# Side chains at the interface of a nanobody and a STAS/SEC14 protein

The target was a STAS/SEC14 domain-containing protein from Polyangiaceae, possibly a single domain of it: MTMGRREPRGLDPGDAPPSTARPARTLQLGAHHVELEDPDTCTVRFGGDLDERDVALILDAFEAFAITRERAYLLIDLATIGRITPGARRLSGMRQLPPQYAGLTLFGGTFEQQLVAKLATMAGWLLRGRALGKPKPVCVDRERDARAWVAAQRAKR

The starting binder was a 122-residue nanobody (VHH): QVQLQESGGGLVQPGGSLRLSCAASGFTFSDYAMSWVRQAPGEGREWVSAIRHDDGNTYYADSVKGRFTIARDNVKNTLYLLMDSLKSDDTAVYYCARMVIDFERQTYSKIWGQGTQVTVSS

Folding the sequences together gives this model.
Amino acid sequence: MTMGRREPRGLDPGDAPPSTARPARTLQLGAHHVELEDPDTCTVRFGGDLDERDVALILDAFEAFAITRERAYLLIDLATIGRITPGARRLSGMRQLPPQYAGLTLFGGTFEQQLVAKLATMAGWLLRGRALGKPKPVCVDRERDARAWVAAQRAKR
Amino acid sequence: QVQLQESGGGLVQPGGSLRLSCAASGFTFSDYAMSWVRQAPGEGREWVSAIRHDDGNTYYADSVKGRFTIARDNVKNTLYLLMDSLKSDDTAVYYCARMVIDFERQTYSKIWGQGTQVTVSS
Repeated sequence: MTMGRREPRGLDPGDAPPSTARPARTLQLGAHHVELEDPDTCTVRFGGDLDERDVALILDAFEAFAITRERAYLLIDLATIGRITPGARRLSGMRQLPPQYAGLTLFGGTFEQQLVAKLATMAGWLLRGRALGKPKPVCVDRERDARAWVAAQRAKR
Repeated sequence: QVQLQESGGGLVQPGGSLRLSCAASGFTFSDYAMSWVRQAPGEGREWVSAIRHDDGNTYYADSVKGRFTIARDNVKNTLYLLMDSLKSDDTAVYYCARMVIDFERQTYSKIWGQGTQVTVSS
């Protein structure tokens, strides 16, 4: 007997897991990762500083996820982001997103981190997204607020 | 072994047309979404067009919409890009690509060939 852990307490009767959700699956991209949730959600989690190569890896992964779907949303968790290099900011605004891209939210982090990240992603929206009818990037405080925003975008279908 | 080989590039005047081809081998072509990307000198890669395997829906970058047409032939395992009304800004190396997520390895794979040069000049 090599395991001495106690069984966790069972769920309260009202805490049943969602019957329709599939577990997120993860891609590791250097120090960062993305969590991919069917049918349409890609959440980015950072592991420190963000440079241009990191942005390219993240956006390639999003494209790979999106190309086989009807639509896809980007959720950006700023809680663990480090410094954002000028090259990362430029590529975030300049890189064309696939047509399946349906919206972007940023959440967590400090006010300054949200401002920097929003300005970088807003450049892409002004350059292309507005003319294509894509929603503006949105900043919210918590992940639950970001997910509520995505749910509202889905409901407009 | 997965292989993608692009052909059909060349020198053309503005307003001209070209048809690019991409021969695929080493995988079941009809099971995968395919795309075209391009890279101009000194620039990053730009996504151009994609076509889904399941419903055949096509997608285009804003810069090429109305001028380029993507098509696939699942019998010949070939992807096409029909380019009309070419402009100097279309000058680039064009690559066909297959991008696939590998959930077991927690990574993605990105396969493309050596590319074919398209040059639009007067």

Numbering is sequential along each chain and follows no antibody scheme. The site on the target comprised a helical face from D60 to T68, strand residues R25 to Q28 and L36, loops at R69, E70 and R95 to Q100, and helical L132. The binder's CDR3 lay across the helix and strands, while CDR1, CDR2 and the framework met target I67, P99 and Q100.

Every structure and binding outcome described here was computed, not measured. Each mutant was made from and compared with the template, the best design up to that point.

## 1. R52D+I101V

Binder R52, in CDR2, grazed target I67 to E70, while I101, in CDR3, sat among target L27, L36, A64 and F65. The pair was computed to be strongly unfavorable. No reliable pose emerged. Valine may have underfilled the hydrophobic patch, or aspartate may have been repelled by target E70, but the two effects could not be separated.

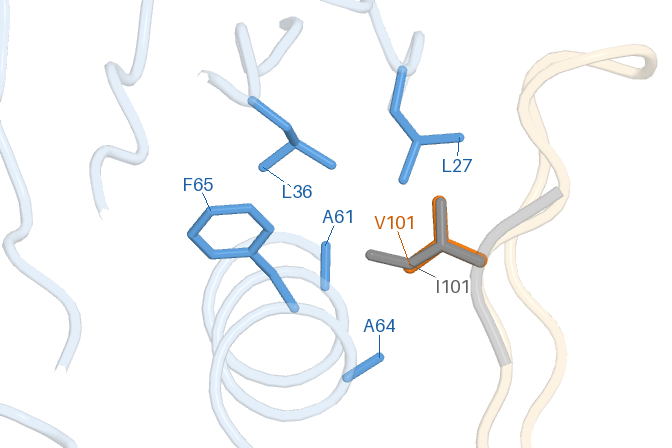
Binder I101V beside target L27, L36, A64 and F65, with the old side chain gray, the new one orange and target residues blue. Only one of the repeated predictions is pictured each time, with dashes for its possible hydrogen bonds; only those that persist from model to model count as bonds in the text.

## 2. R52W

Binder R52 made only light contact where the target helix runs into a loop. Tryptophan there was expected to reduce affinity greatly. The binder could not be placed with confidence, possibly because a bulky, rigid ring cannot bend aside as arginine can.

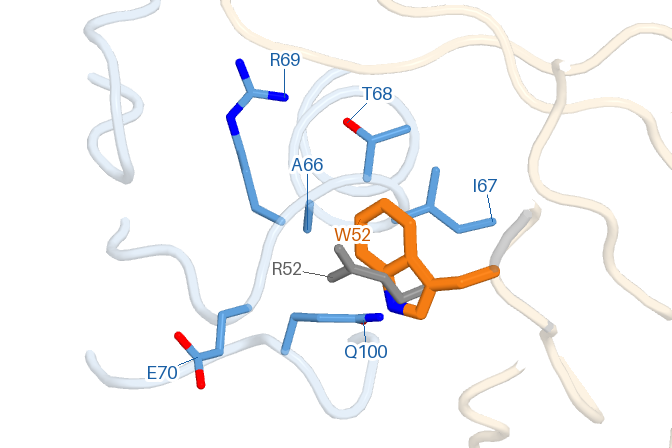
Binder R52W laid onto the template's pose, near target I67, T68, R69 and E70.

## 3. K110G

In CDR3, binder K110 lay against target D60 and formed a salt bridge with it. The glycine mutant was far inferior by the score. It gave no dependable pose, probably because the charge pair was gone, although glycine may also have loosened the loop.

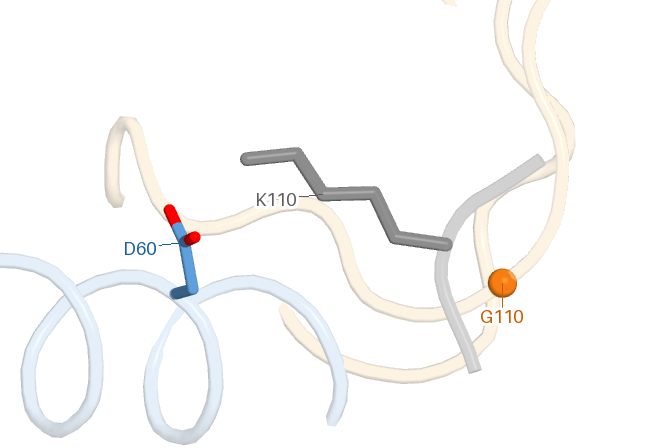
Binder K110G laid onto the template's pose, with target D60.

## 4. R52Q+T107R

Both binder residues were peripheral: R52 brushed target I67 to E70, and T107 in CDR3 brushed target L27. A large reduction in affinity was predicted. With no trustworthy pose and such slight original contacts, the cause remained unexplained.

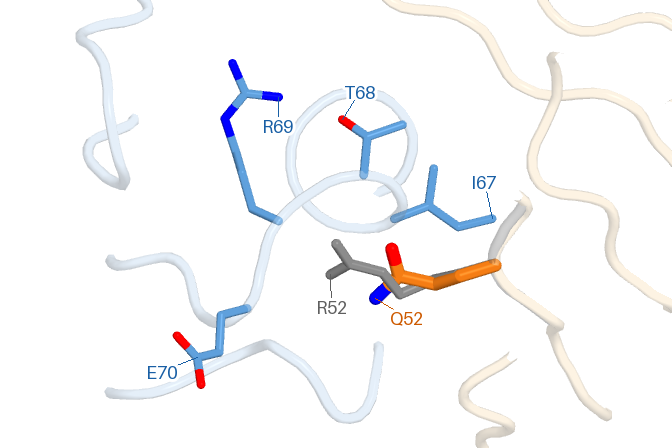
Binder R52Q laid onto the template's pose, alongside target I67 to E70.

## 5. Y108M

Binder Y108, in CDR3, rested on target L29, D60 and A61 and hydrogen-bonded to D60. Methionine was computed to be about neutral, and the template stayed as it was.

M108 still touched target D60 and A61, without the hydrogen bond or the L29 contact. Nearby, binder F103 reached target T26, and binder Q106 traded its earlier contacts for hydrogen bonds to the backbone of target T26 and Q28. The tyrosine ring and hydroxyl thus seemed dispensable.

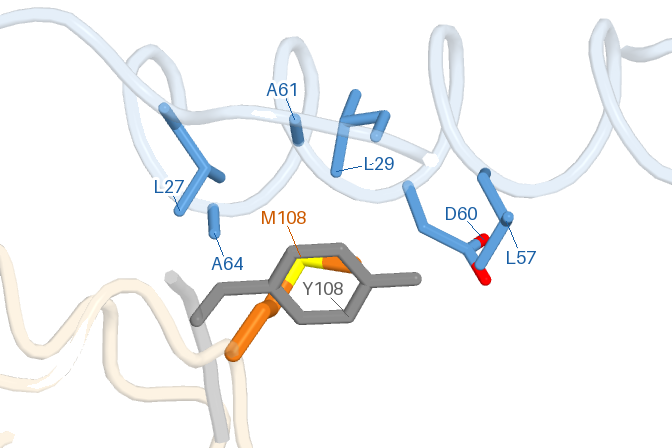
Binder Y108M near target L29, D60 and A61.

## 6. Q106N

Binder Q106, in CDR3, leaned on target T26, and its backbone hydrogen-bonded to that of target Q28. Shortening it to asparagine was expected to reduce affinity. The pose became uncertain. Since asparagine keeps the amide but lacks one methylene, reach toward the strand probably mattered.

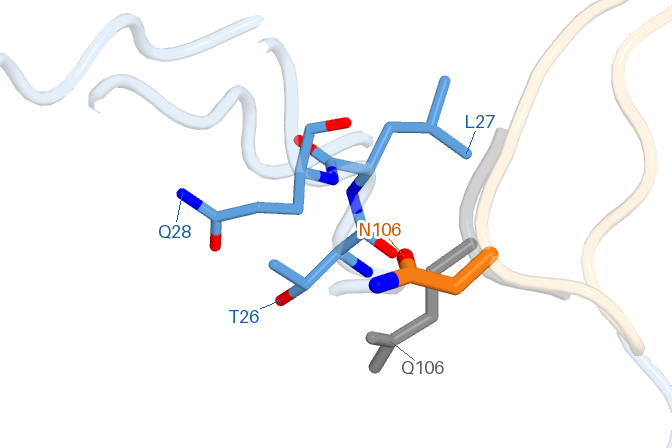
Binder Q106N beside target T26, L27 and Q28.

## 7. Q106G

This substitution removed the side chain with which binder Q106 touched target T26. It was computed to be highly unfavorable, and no convincing complex was obtained. Glycine can still form backbone hydrogen bonds, so lost side-chain contact or extra loop flexibility was the likelier cause.

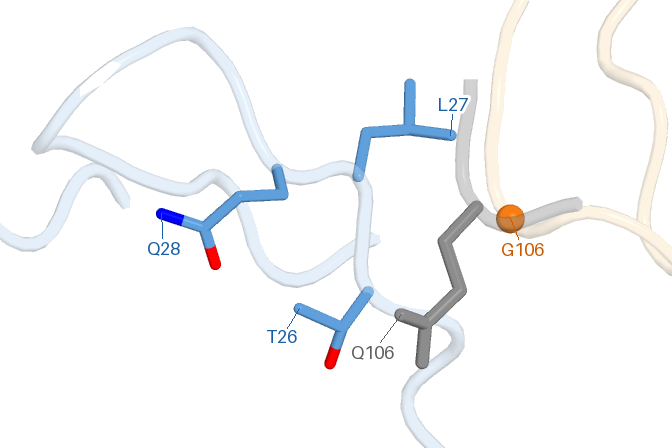
Binder Q106G beside target T26, L27 and Q28.

## 8. Y59N+Y108F

Binder Y59, in CDR2, contacted target Q100, and binder Y108 covered target L29, D60 and A61, with a hydrogen bond to D60. The mutant was inferior by the score and lacked a reliable pose. Y108M had given up that hydrogen bond at no apparent cost, which cast suspicion on Y59N, but neither substitution was tested alone.

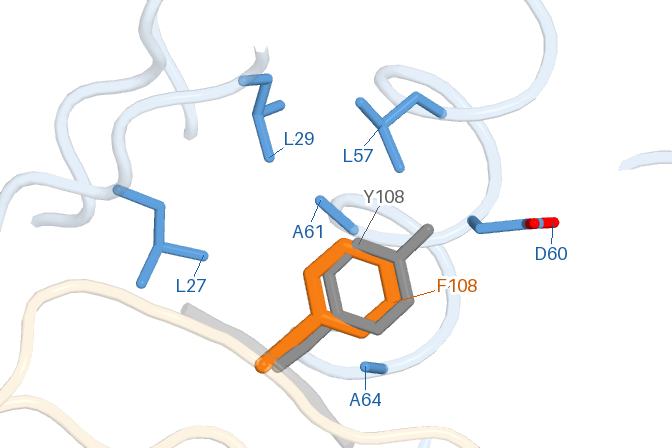
Binder Y108F near target L29, D60 and A61.

## 9. A50F+Y108M

The small binder residue A50, in CDR2, abutted target I67, while binder Y108 lay over target L29, D60 and A61. Together these substitutions were expected to reduce affinity sharply. New contacts could not be assigned. Because Y108M alone had been neutral, A50F was the probable cause, its ring perhaps too large for the space beside target I67.

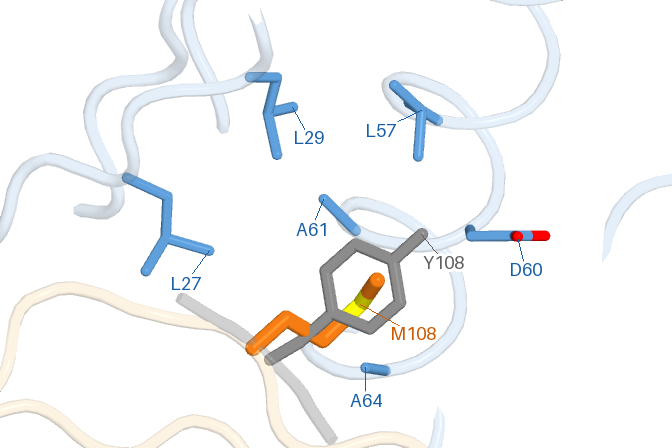
Binder Y108M with target L29, L57, D60 and A61.

## 10. V100S+Y108V

Binder V100, in CDR3, had no consistent target contact, whereas Y108 engaged target L29, D60 and A61. This pair was computed to be strongly favorable, and the mutant became the template.

V108 sat on target D60 and A61, and binder S100 just reached target A64. The pose shifted, bringing binder A33 onto target T68, binder W47 onto target Q100, and binder R52 near the similarly charged target R69. Binder A50, Y59 and M99 lost contact with target I67, Q100 and D60, respectively. A compact residue at 108 or a reshaped CDR3 may have seated the binder better, but the gain could be credited only to the pair.

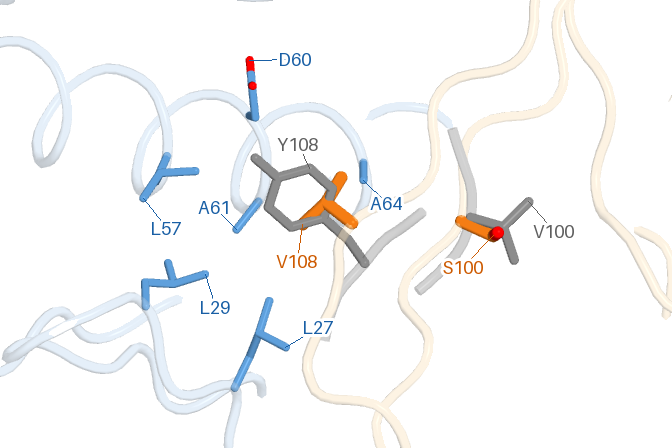
Binder V100S+Y108V near target D60, A61 and A64.

## 11. S100L+I101M

In the new template, binder S100 skimmed target A64, and binder I101 nestled against target L27, A64 and F65. By the score, the double mutant was inferior.

L100 still scarcely met the target. M101 added target L36 and binder F103 added target L27, while binder A33 left target T68. The added hydrophobic contact did not explain the decline, and a preference for polar serine or branched isoleucine remained conjecture.

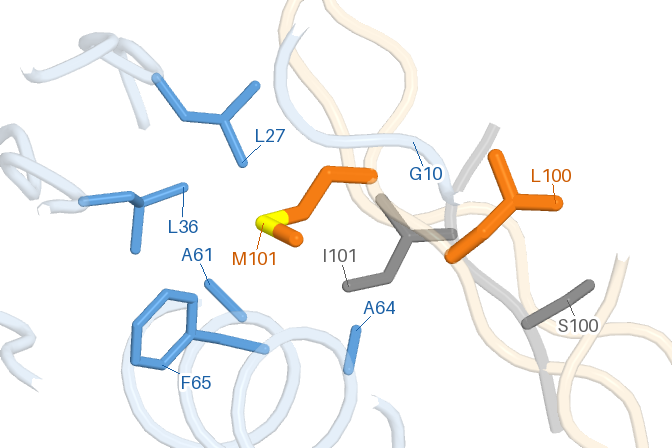
Binder S100L+I101M among target L27, L36, A64 and F65.

## 12. K110D

Binder K110 still paired with target D60, though it also lay near the positive target R95. Reversing its charge was expected to reduce affinity severely. No credible pose remained. Aspartate presumably faced repulsion from D60, and together with K110G this suggested that the salt bridge mattered more than any repulsion from R95.

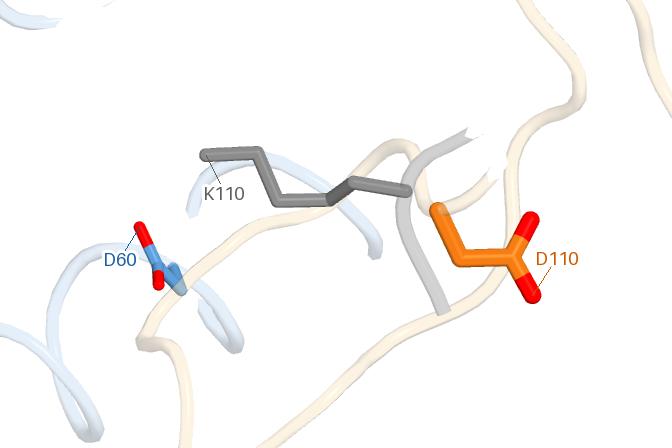
Binder K110D laid onto the template's pose, with target D60.

## 13. F103Y+Q106I

Binder F103 lay on target R25, T26 and L36. Binder Q106 touched target L27 and Q28 and hydrogen-bonded to the Q28 backbone. Replacing both was computed to be unfavorable.

Y103 retained only target R25, and I106 only target L27. The pose moved, with binder A33, R52 and Y59 settling on target I67, T68 and Q100, respectively. A poorer hold on the strands was a plausible cause: isoleucine has no side-chain hydrogen-bonding group, and tyrosine adds a hydroxyl near a hydrophobic surface. Either could have been responsible.

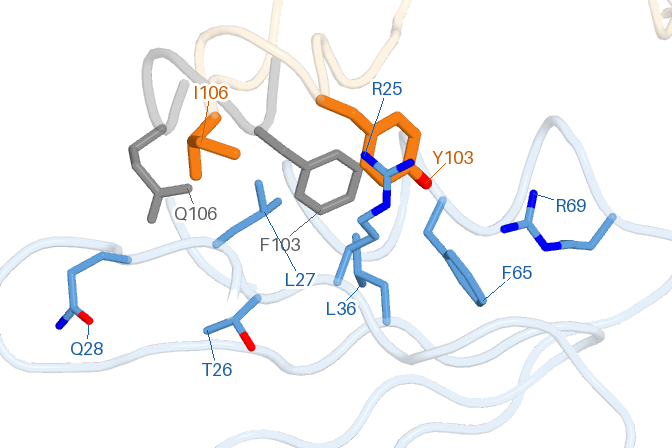
Binder F103Y+Q106I against target R25 to Q28 and L36.

## 14. R52T

Binder R52 hydrogen-bonded to the backbone of target T68 but held its positive charge close to target R69. Threonine was expected to enhance affinity, and it was carried into the template.

T52 fitted against target T68. Binder W47 left target Q100 and gained target E63 and Q96, including a backbone hydrogen bond to Q96, while binder A33 and Y59 lost target T68. A small, neutral side chain probably relieved repulsion and let the framework settle against the target.

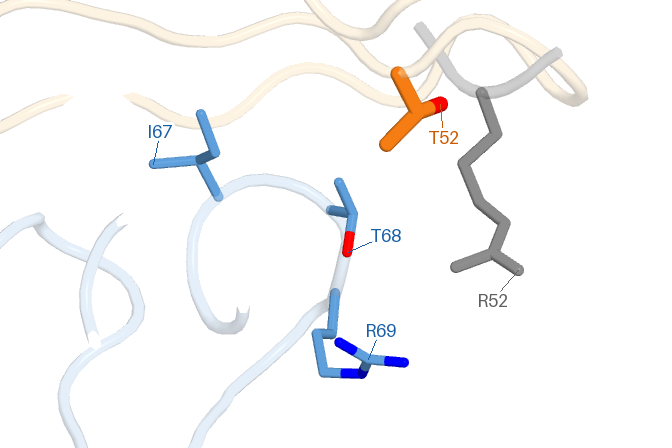
Binder R52T beside target I67, T68 and R69.

## 15. T52H

Binder T52 rested against target T68. The histidine mutant proved inferior by the score, so threonine stayed. H52 kept that contact and hydrogen-bonded to the T68 backbone, and binder S35 reached target I67, but binder W47 no longer lay against target Q96 and L97. The larger ring may have gained its local bond at the expense of framework packing.

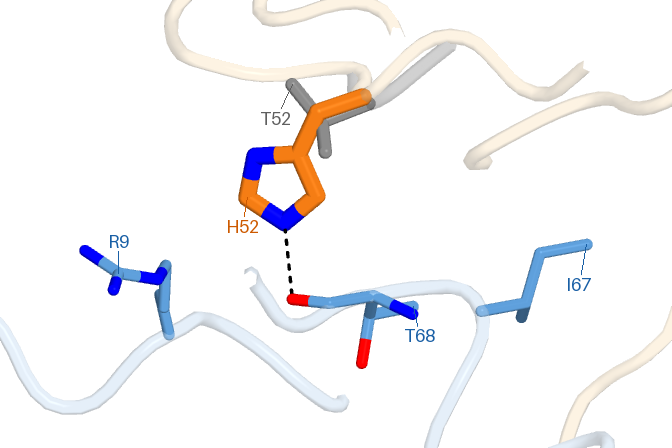
Binder T52H near target I67 and T68, with the template laid onto the mutant's pose.

## The final design and what the predictions favored

The best design carried R52T+V100S+Y108V: QVQLQESGGGLVQPGGSLRLSCAASGFTFSDYAMSWVRQAPGEGREWVSAITHDDGNTYYADSVKGRFTIARDNVKNTLYLLMDSLKSDDTAVYYCARMSIDFERQTVSKIWGQGTQVTVSS

It was far superior to the start by the score, and its interface was predicted with moderate confidence.

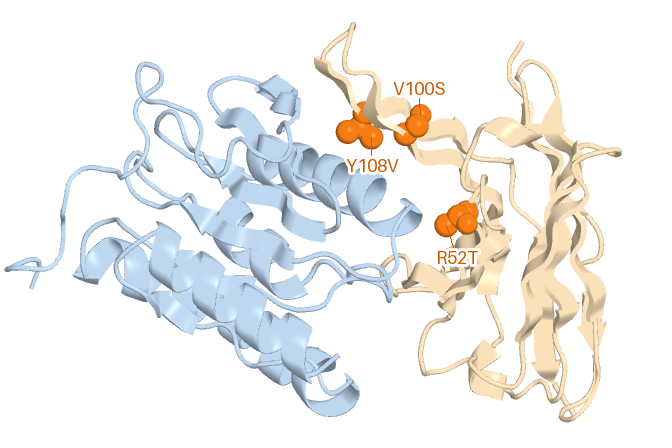
The final complex, with the target pale blue, the binder pale orange and side chains that differ from the start as orange spheres.

The predictions favored a CDR3 that spanned the target's helix and strands. Binder M99, I101 and F103 supplied hydrophobic contact with a surface that included target L27, L36, A64 and F65. Position 106 was best served by glutamine, long enough to hydrogen-bond to the strand backbone, and position 110 by a positive side chain facing target D60. Position 108 needed no aromatic ring, and compact valine did best there in combination with serine at 100.

Outside CDR3, the predictions favored small, neutral threonine at binder position 52, against target T68, with binder W47 and Y59 covering the neighboring loops. They argued against large rings at 52 and probably 50, against shortening Q106, and against removing or reversing the charge of K110. An extra contact or hydrogen bond did not by itself bring higher predicted affinity.